The target was a bacterial DUF1579 domain-containing protein.

Target sequence: MARAIASIAAALLLWAGPLWAQASPPEPAPEGVSQLRHVIGLWDVTTEFIGEDGSSRVLEGQYRFGWVVPDRVVSGMSTLPALNQASGILFFLRPASHEIEMVSVGADGHLWRMTGPDTGETRVTPDTPMADGSSLMLRFTRYDIGRDSFRSRMEISTDGGESWRIGNRQHFRRAEGG

Starting minibinder sequence: SDEALAEFFFTMFKAGAYAVEIMDLLEDNGFDVKEFSKKLENRKLSPEDKAKLKKALEKMKKTNPKKAEFLLKQLK

The two are predicted to dock like this:
Amino acid sequence: MARAIASIAAALLLWAGPLWAQASPPEPAPEGVSQLRHVIGLWDVTTEFIGEDGSSRVLEGQYRFGWVVPDRVVSGMSTLPALNQASGILFFLRPASHEIEMVSVGADGHLWRMTGPDTGETRVTPDTPMADGSSLMLRFTRYDIGRDSFRSRMEISTDGGESWRIGNRQHFRRAEGG
Amino acid sequence: SDEALAEFFFTMFKAGAYAVEIMDLLEDNGFDVKEFSKKLENRKLSPEDKAKLKKALEKMKKTNPKKAEFLLKQLK
């Protein structure tokens, strides 16, 4: 009885040590922290929606981002008034998996989740099955990144990520007062 | 079903995947895009709205059969 109790306690202490070490996530990539820091503030955004035939429509909106947990968790919102759209956003690091993730949800409660490496500027949604058996994936890439501006494109796949077409291009310009 | 119709349009419209095509379809058939989006978000598309939309897609088959068939398949 006493030896068995002592043996169990020793085994638990050995396991507690490794478990404690595993509970400390790795440091996120500096690029991921920089991406979160960069988006903080208010942005005027011009979105060019692009149809399959190359025709386009241009709409204006805004994004706003602020810290919840410095260097780790950002909250925000986006609006697109011409379409009566508004969304809540979380944008955050996942250090244990070396990922950066954005989630977005509007009035309908449909959650959009886009994930990518915390070393890069590209995030992709999971494959979402549609009623006709095809899939829908969206891929978002930031580029031409400056202090007070950047661009983003959204690409669409309906074949499980085998091919992609452009769905929109966005131009973010930092707004005053944000 | 009508619920499936609403979910499809909401997903495709909100995701922006076919935003230009949907806005064109709506405007060409007398819908106000902003008011349609508001109705869709609140699940208040009327049977008349849905019938008008289906009729617009059937008419589209004559001028753009590939796109019309794709959109009609999503409405199932």

All structures and effects described here were computed, and none was confirmed by experiment.

In trial 1, Val20Gly + Gln74Asn was predicted to diminish binding. Val20, in binder helix 2, had rested against target strand residues Phe49, Ile50, Gly51, Ser56 and Arg57, whereas glycine only grazed Phe49 and Arg57. In helix 5, Asn74 exchanged a hydrogen bond to target Asp132 for one to the Ala131 backbone. Losing valine's nonpolar bulk was the likelier cause, although neither mutation was tested alone.

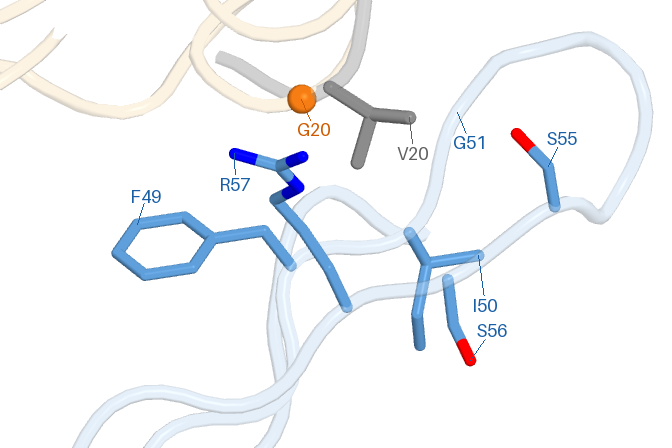
Val20Gly near target Phe49, Ile50, Gly51, Ser56 and Arg57, with the old side chain in gray, the new in orange and target residues in blue. The close-ups each come from a single predicted structure, whose polar contacts are dashed; a bond that most other predictions lack is treated as absent in the text.

Predicted binding was essentially unchanged by Phe10Leu in trial 2, and the parent was retained. Both side chains, in binder helix 1, lay against target loop residue Asp108, suggesting that this contact did not require an aromatic ring.

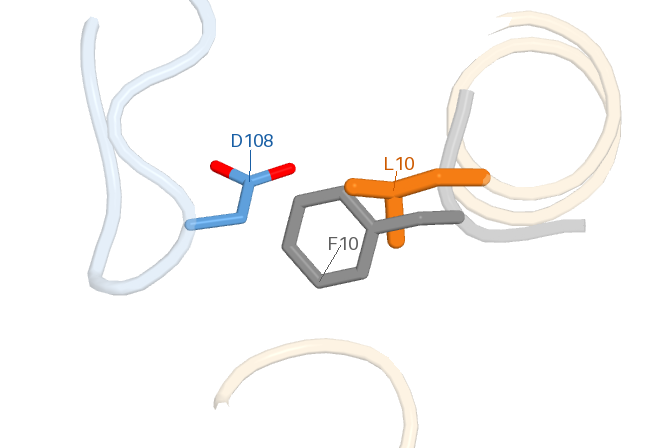
Phe10Leu beside target Asp108.

Trial 3 introduced Lys14His, which was predicted to boost binding. Lys14, in helix 1, had leaned on target Gln85. Histidine instead hydrogen-bonded to target Ser87 and Ser104 and also fitted against Val105 and Trp112, while binder Thr11 gained a hydrogen bond to target Asp108. A compact, polar ring probably suited this mixture of hydroxyl and nonpolar groups better than a flexible, charged chain. This design became the parent.

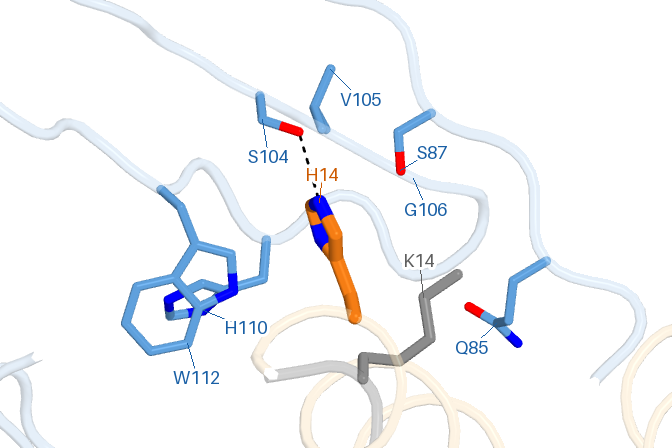
Lys14His among target Gln85, Ser87, Ser104, Val105 and Trp112.

Phe10Tyr + Val20Gln, in trial 4, lowered predicted binding. Tyr10 added a hydrogen bond to the target Ala107 backbone, and Gln20 kept valine's neighbors while hydrogen-bonding to target Ser55 and Arg57. These gains did not explain the decline. Placing a polar amide beside target Phe49 may have been costly, but its effect could not be separated from that of the tyrosine.

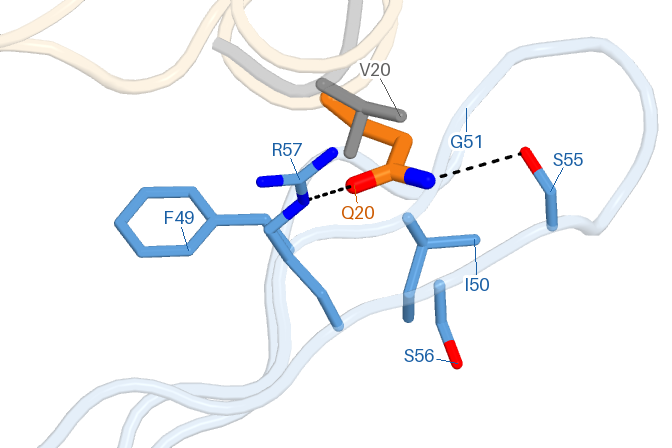
Val20Gln near target Phe49, Ser55 and Arg57.

In trial 5, binding was predicted to weaken with Glu21Gly. Glu21, in helix 2, had hydrogen-bonded to the backbone of target Glu52, and glycine made no lasting contact. That bond, or glutamate's greater tendency to form a helix, apparently outweighed any repulsion between the two acidic side chains.

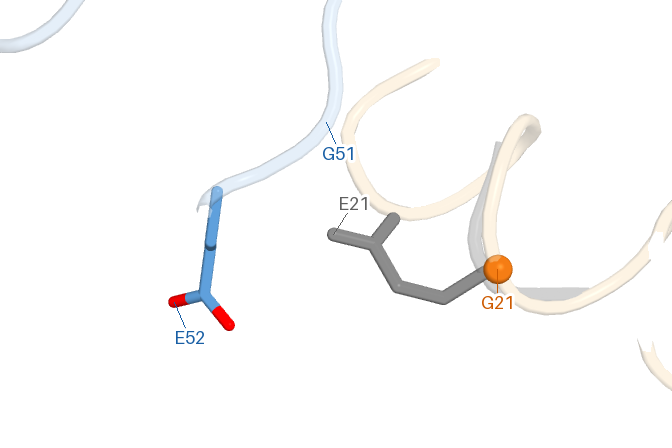
Glu21Gly beside target Gly51 and Glu52.

Trial 6 combined Leu5Asp + Lys34Asn and was predicted to diminish binding. Position 5, in helix 1, had no persistent target contact with either residue. In helix 3, Lys34 had lain against target helix residues Pro81 and Ala82, and asparagine replaced this packing with a hydrogen bond to the Pro81 backbone. The shorter side chain may have covered that surface less well, though Asp5 could also have disturbed the binder's fold.

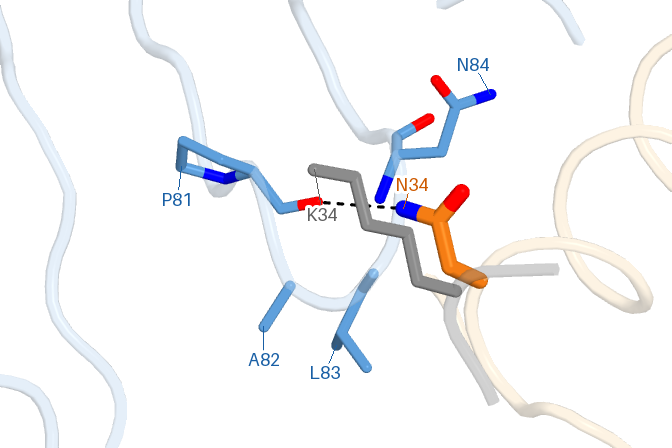
Lys34Asn near target Pro81 and Ala82.

Predicted binding also fell with Phe13Tyr + Lys34Phe in trial 7. Phe13, in helix 1, had touched target Leu83 and Gln85, but tyrosine kept only Leu83. Phe34 lay against target Asn84 instead of Pro81 and Ala82. Either loss could have contributed, and hydrophobic bulk at position 34 did not reproduce lysine's contacts.

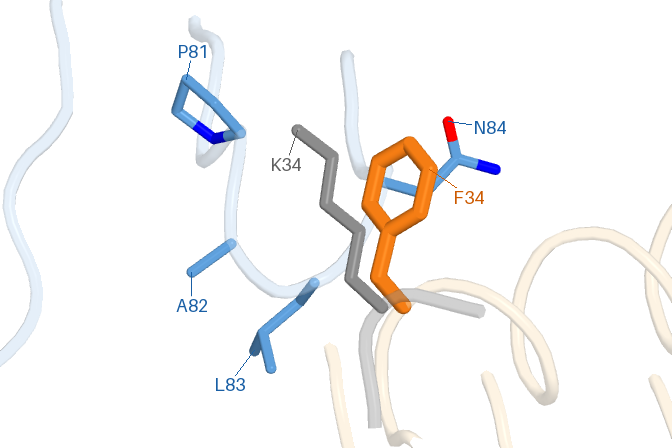
Lys34Phe near target Pro81, Ala82 and Asn84.

In trial 8, Ser37Asn + Phe70Tyr was predicted to boost binding. Asn37, in helix 3, preserved serine's hydrogen bond to the target Leu83 backbone and added packing against that residue, plausibly through its longer reach. Tyr70, in helix 5, sat against target Ala131 and Asp132 as phenylalanine had. The contacts pointed toward Asn37, but neither mutation was isolated. Both were carried forward in the new parent.

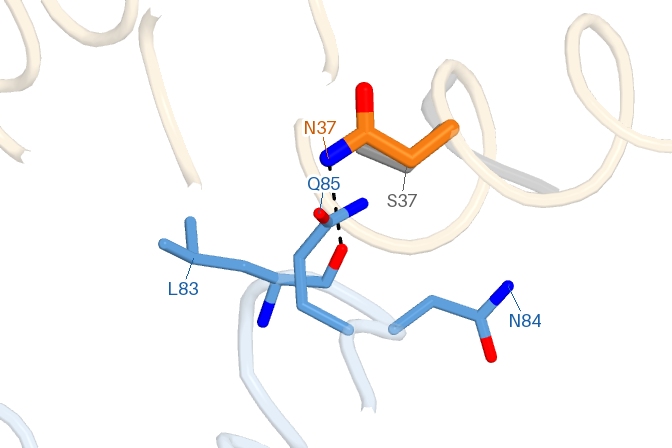
Ser37Asn beside target Leu83, Asn84 and Gln85.

Ala15Ser made little difference to predicted binding in trial 9 and was not kept. Both small residues, at the end of helix 1, rested on target Trp112, and the added hydroxyl formed no hydrogen bond with the target.

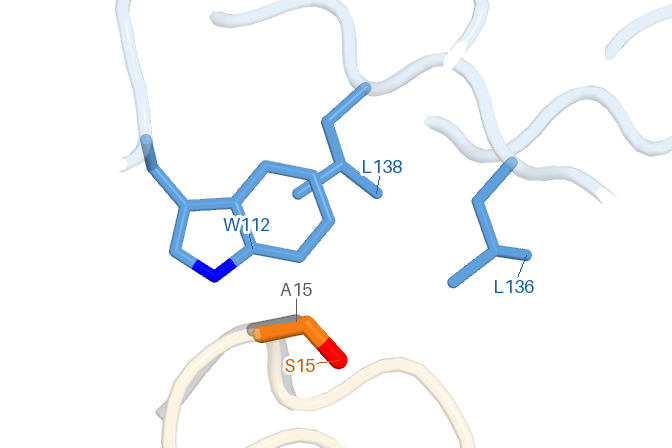
Ala15Ser near target Trp112, Leu136 and Leu138.

Trial 10 tested Lys34Ala alone, and predicted binding declined. Alanine only brushed the target from Pro81 to Asn84, with no other contact changes. Lysine had made no salt bridge here, so its value probably lay in the reach of its flexible hydrocarbon chain toward Pro81 and Ala82.

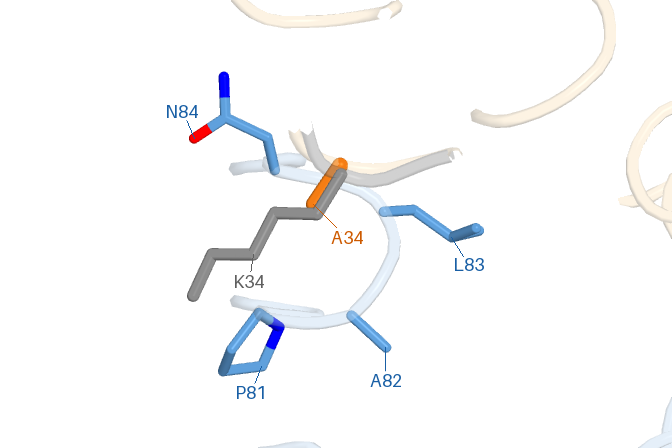
Lys34Ala near target Pro81, Ala82, Leu83 and Asn84.

Lys34Ala + Lys67His was likewise predicted to diminish binding in trial 11. Ala34 again made only marginal contact, while His67, in helix 5, replaced lysine's salt bridge to target Asp132 with a hydrogen bond. Because Lys34Ala was unfavorable by itself, the effect of Lys67His remained unresolved.

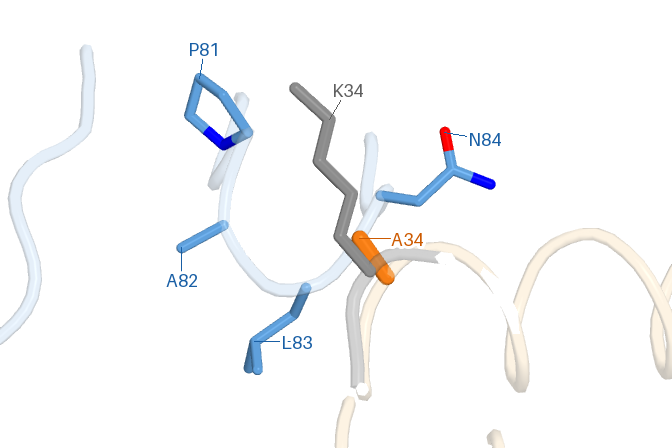
Lys34Ala beside target Pro81, Ala82, Leu83 and Asn84.

In trial 12, Phe13Leu reduced predicted binding. Leucine scarcely reached target Leu83 and Gln85, suggesting that the larger phenylalanine ring filled this space better in the parent.

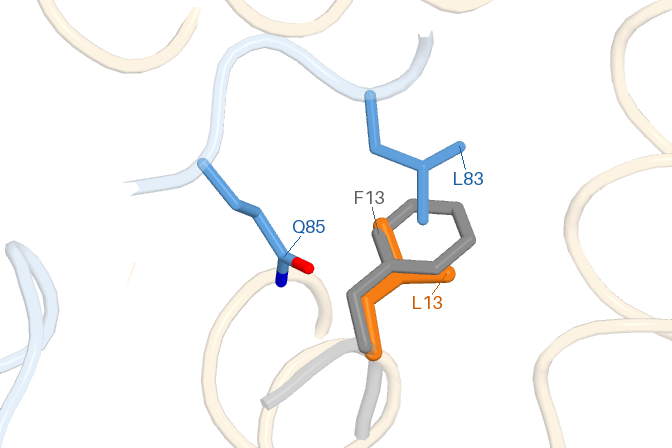
Phe13Leu near target Leu83 and Gln85.

Weaker binding was predicted for Glu7Pro in trial 13. Glu7, in helix 1, had only grazed target Asp108, and proline made no stable contact. Packing was also lost elsewhere, between binder Phe8 and target Asp132 and between binder Asn37 and target Leu83. Proline lacks a backbone amide hydrogen and may have distorted the helix, shifting the binder.

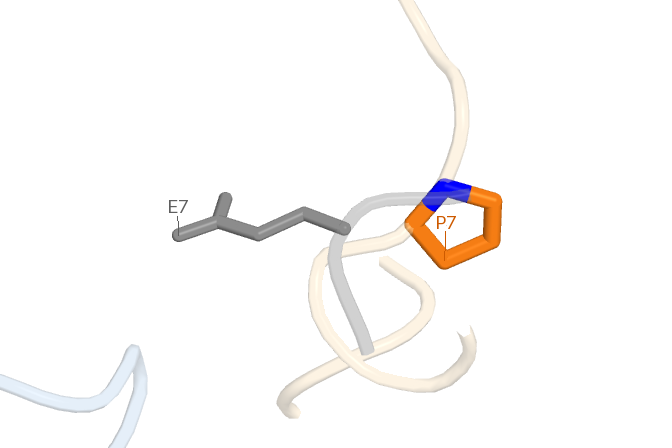
Glu7Pro, with the old binder laid onto the new pose and no target residue close enough to be drawn.

Trial 14 paired Phe10Leu + Phe13Leu and left predicted binding about level with the parent, which was retained. Leu10 stayed against target Asp108, and Leu13 now formed a backbone-mediated hydrogen bond with target Gln85. That bond may have offset the lost ring packing, so the cost of Phe13Leu appeared to depend on its context.

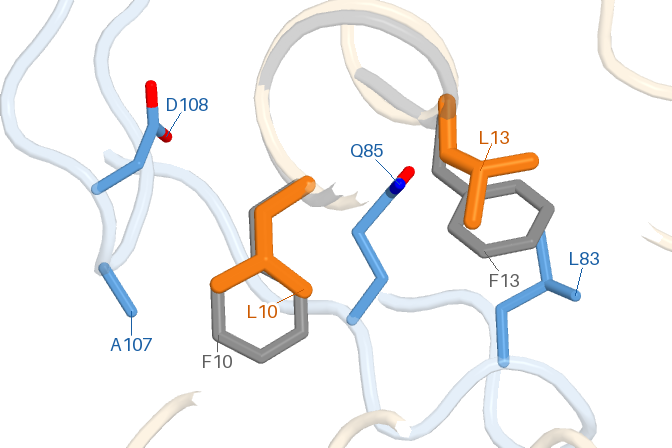
Phe13Leu and Phe10Leu near target Leu83, Gln85, Ala107 and Asp108.

In trial 15, Lys67Asn + Tyr70Trp was predicted to diminish binding. Neutral Asn67 lost the salt bridge to target Asp132 and only skimmed Glu52. Trp70, despite its size, gave up tyrosine's packing against target Ala131 and Asp132 for glancing contact with Asp132 and Ser134. Together they apparently loosened helix 5 from this target loop.

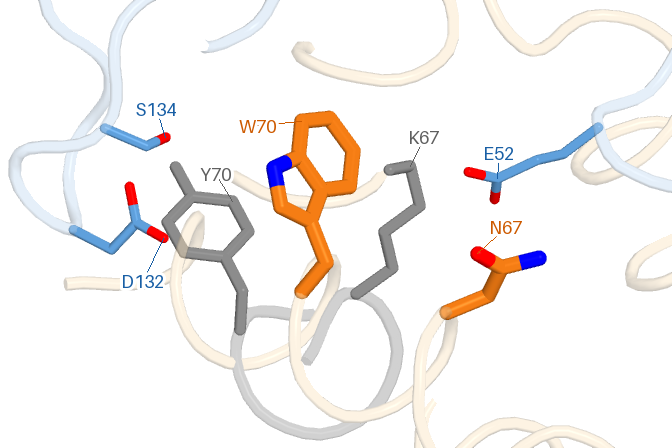
Tyr70Trp and Lys67Asn near target Glu52, Asp132 and Ser134, with the old binder laid onto the new pose.

Predicted binding dropped with Phe10Lys + Tyr70Leu in trial 16. Lys10 lay against target Asp108 without forming a salt bridge, and binder Thr11 lost its hydrogen bond to that residue. Leu70 no longer held contact with the target. Either change could have been responsible.

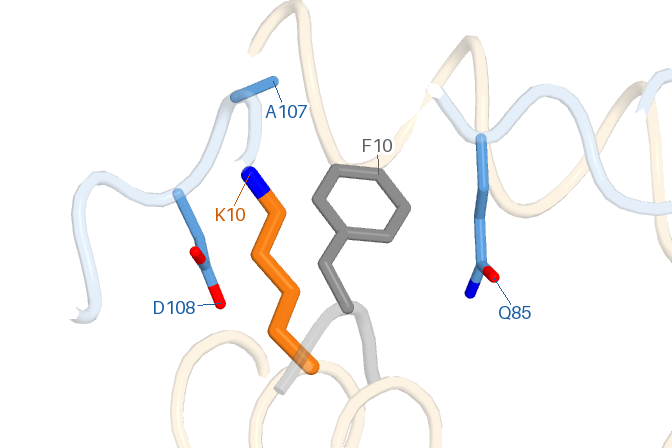
Phe10Lys near target Gln85, Ala107 and Asp108.

The best design was that of trial 8, carrying Lys14His + Ser37Asn + Phe70Tyr. It was predicted to bind far better than the starting design, with a confidently modelled interface.

Final minibinder sequence: SDEALAEFFFTMFHAGAYAVEIMDLLEDNGFDVKEFNKKLENRKLSPEDKAKLKKALEKMKKTNPKKAEYLLKQLK

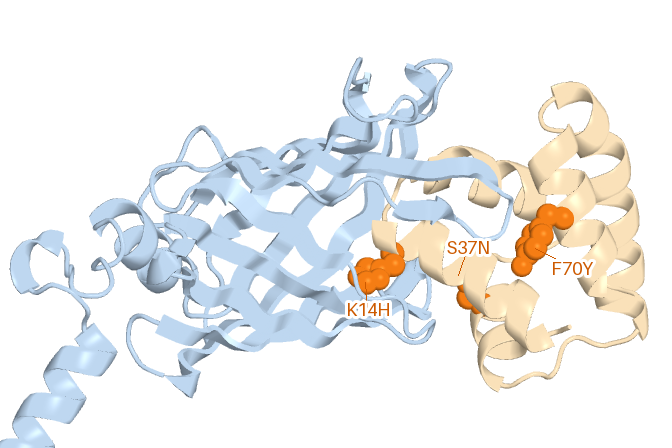
The final complex, with the target in pale blue, the binder in pale orange and side chains that differ from the start as orange spheres.

Overall, the predictions favored histidine at binder position 14, hydrogen-bonding to target Ser87 and Ser104 beside Trp112. In helix 2, they favored valine at 20 against the target strands and glutamate at 21 reaching the Glu52 backbone. Binder Asp24 and Glu27 formed salt bridges with target Arg57 but were never varied. The target surface from Pro81 to Gln85 appeared best served by binder Phe13, the long side chain of Lys34 and Asn37, while the loop around target Asp132 suited binder Lys67 and an aromatic Tyr70, although positions 37, 67 and 70 changed only in combinations. Binder position 10 tolerated leucine, and position 15 tolerated serine. The predictions argued against glycine in helix 2, proline in helix 1, replacing Lys34, and giving up close packing merely to add a hydrogen bond.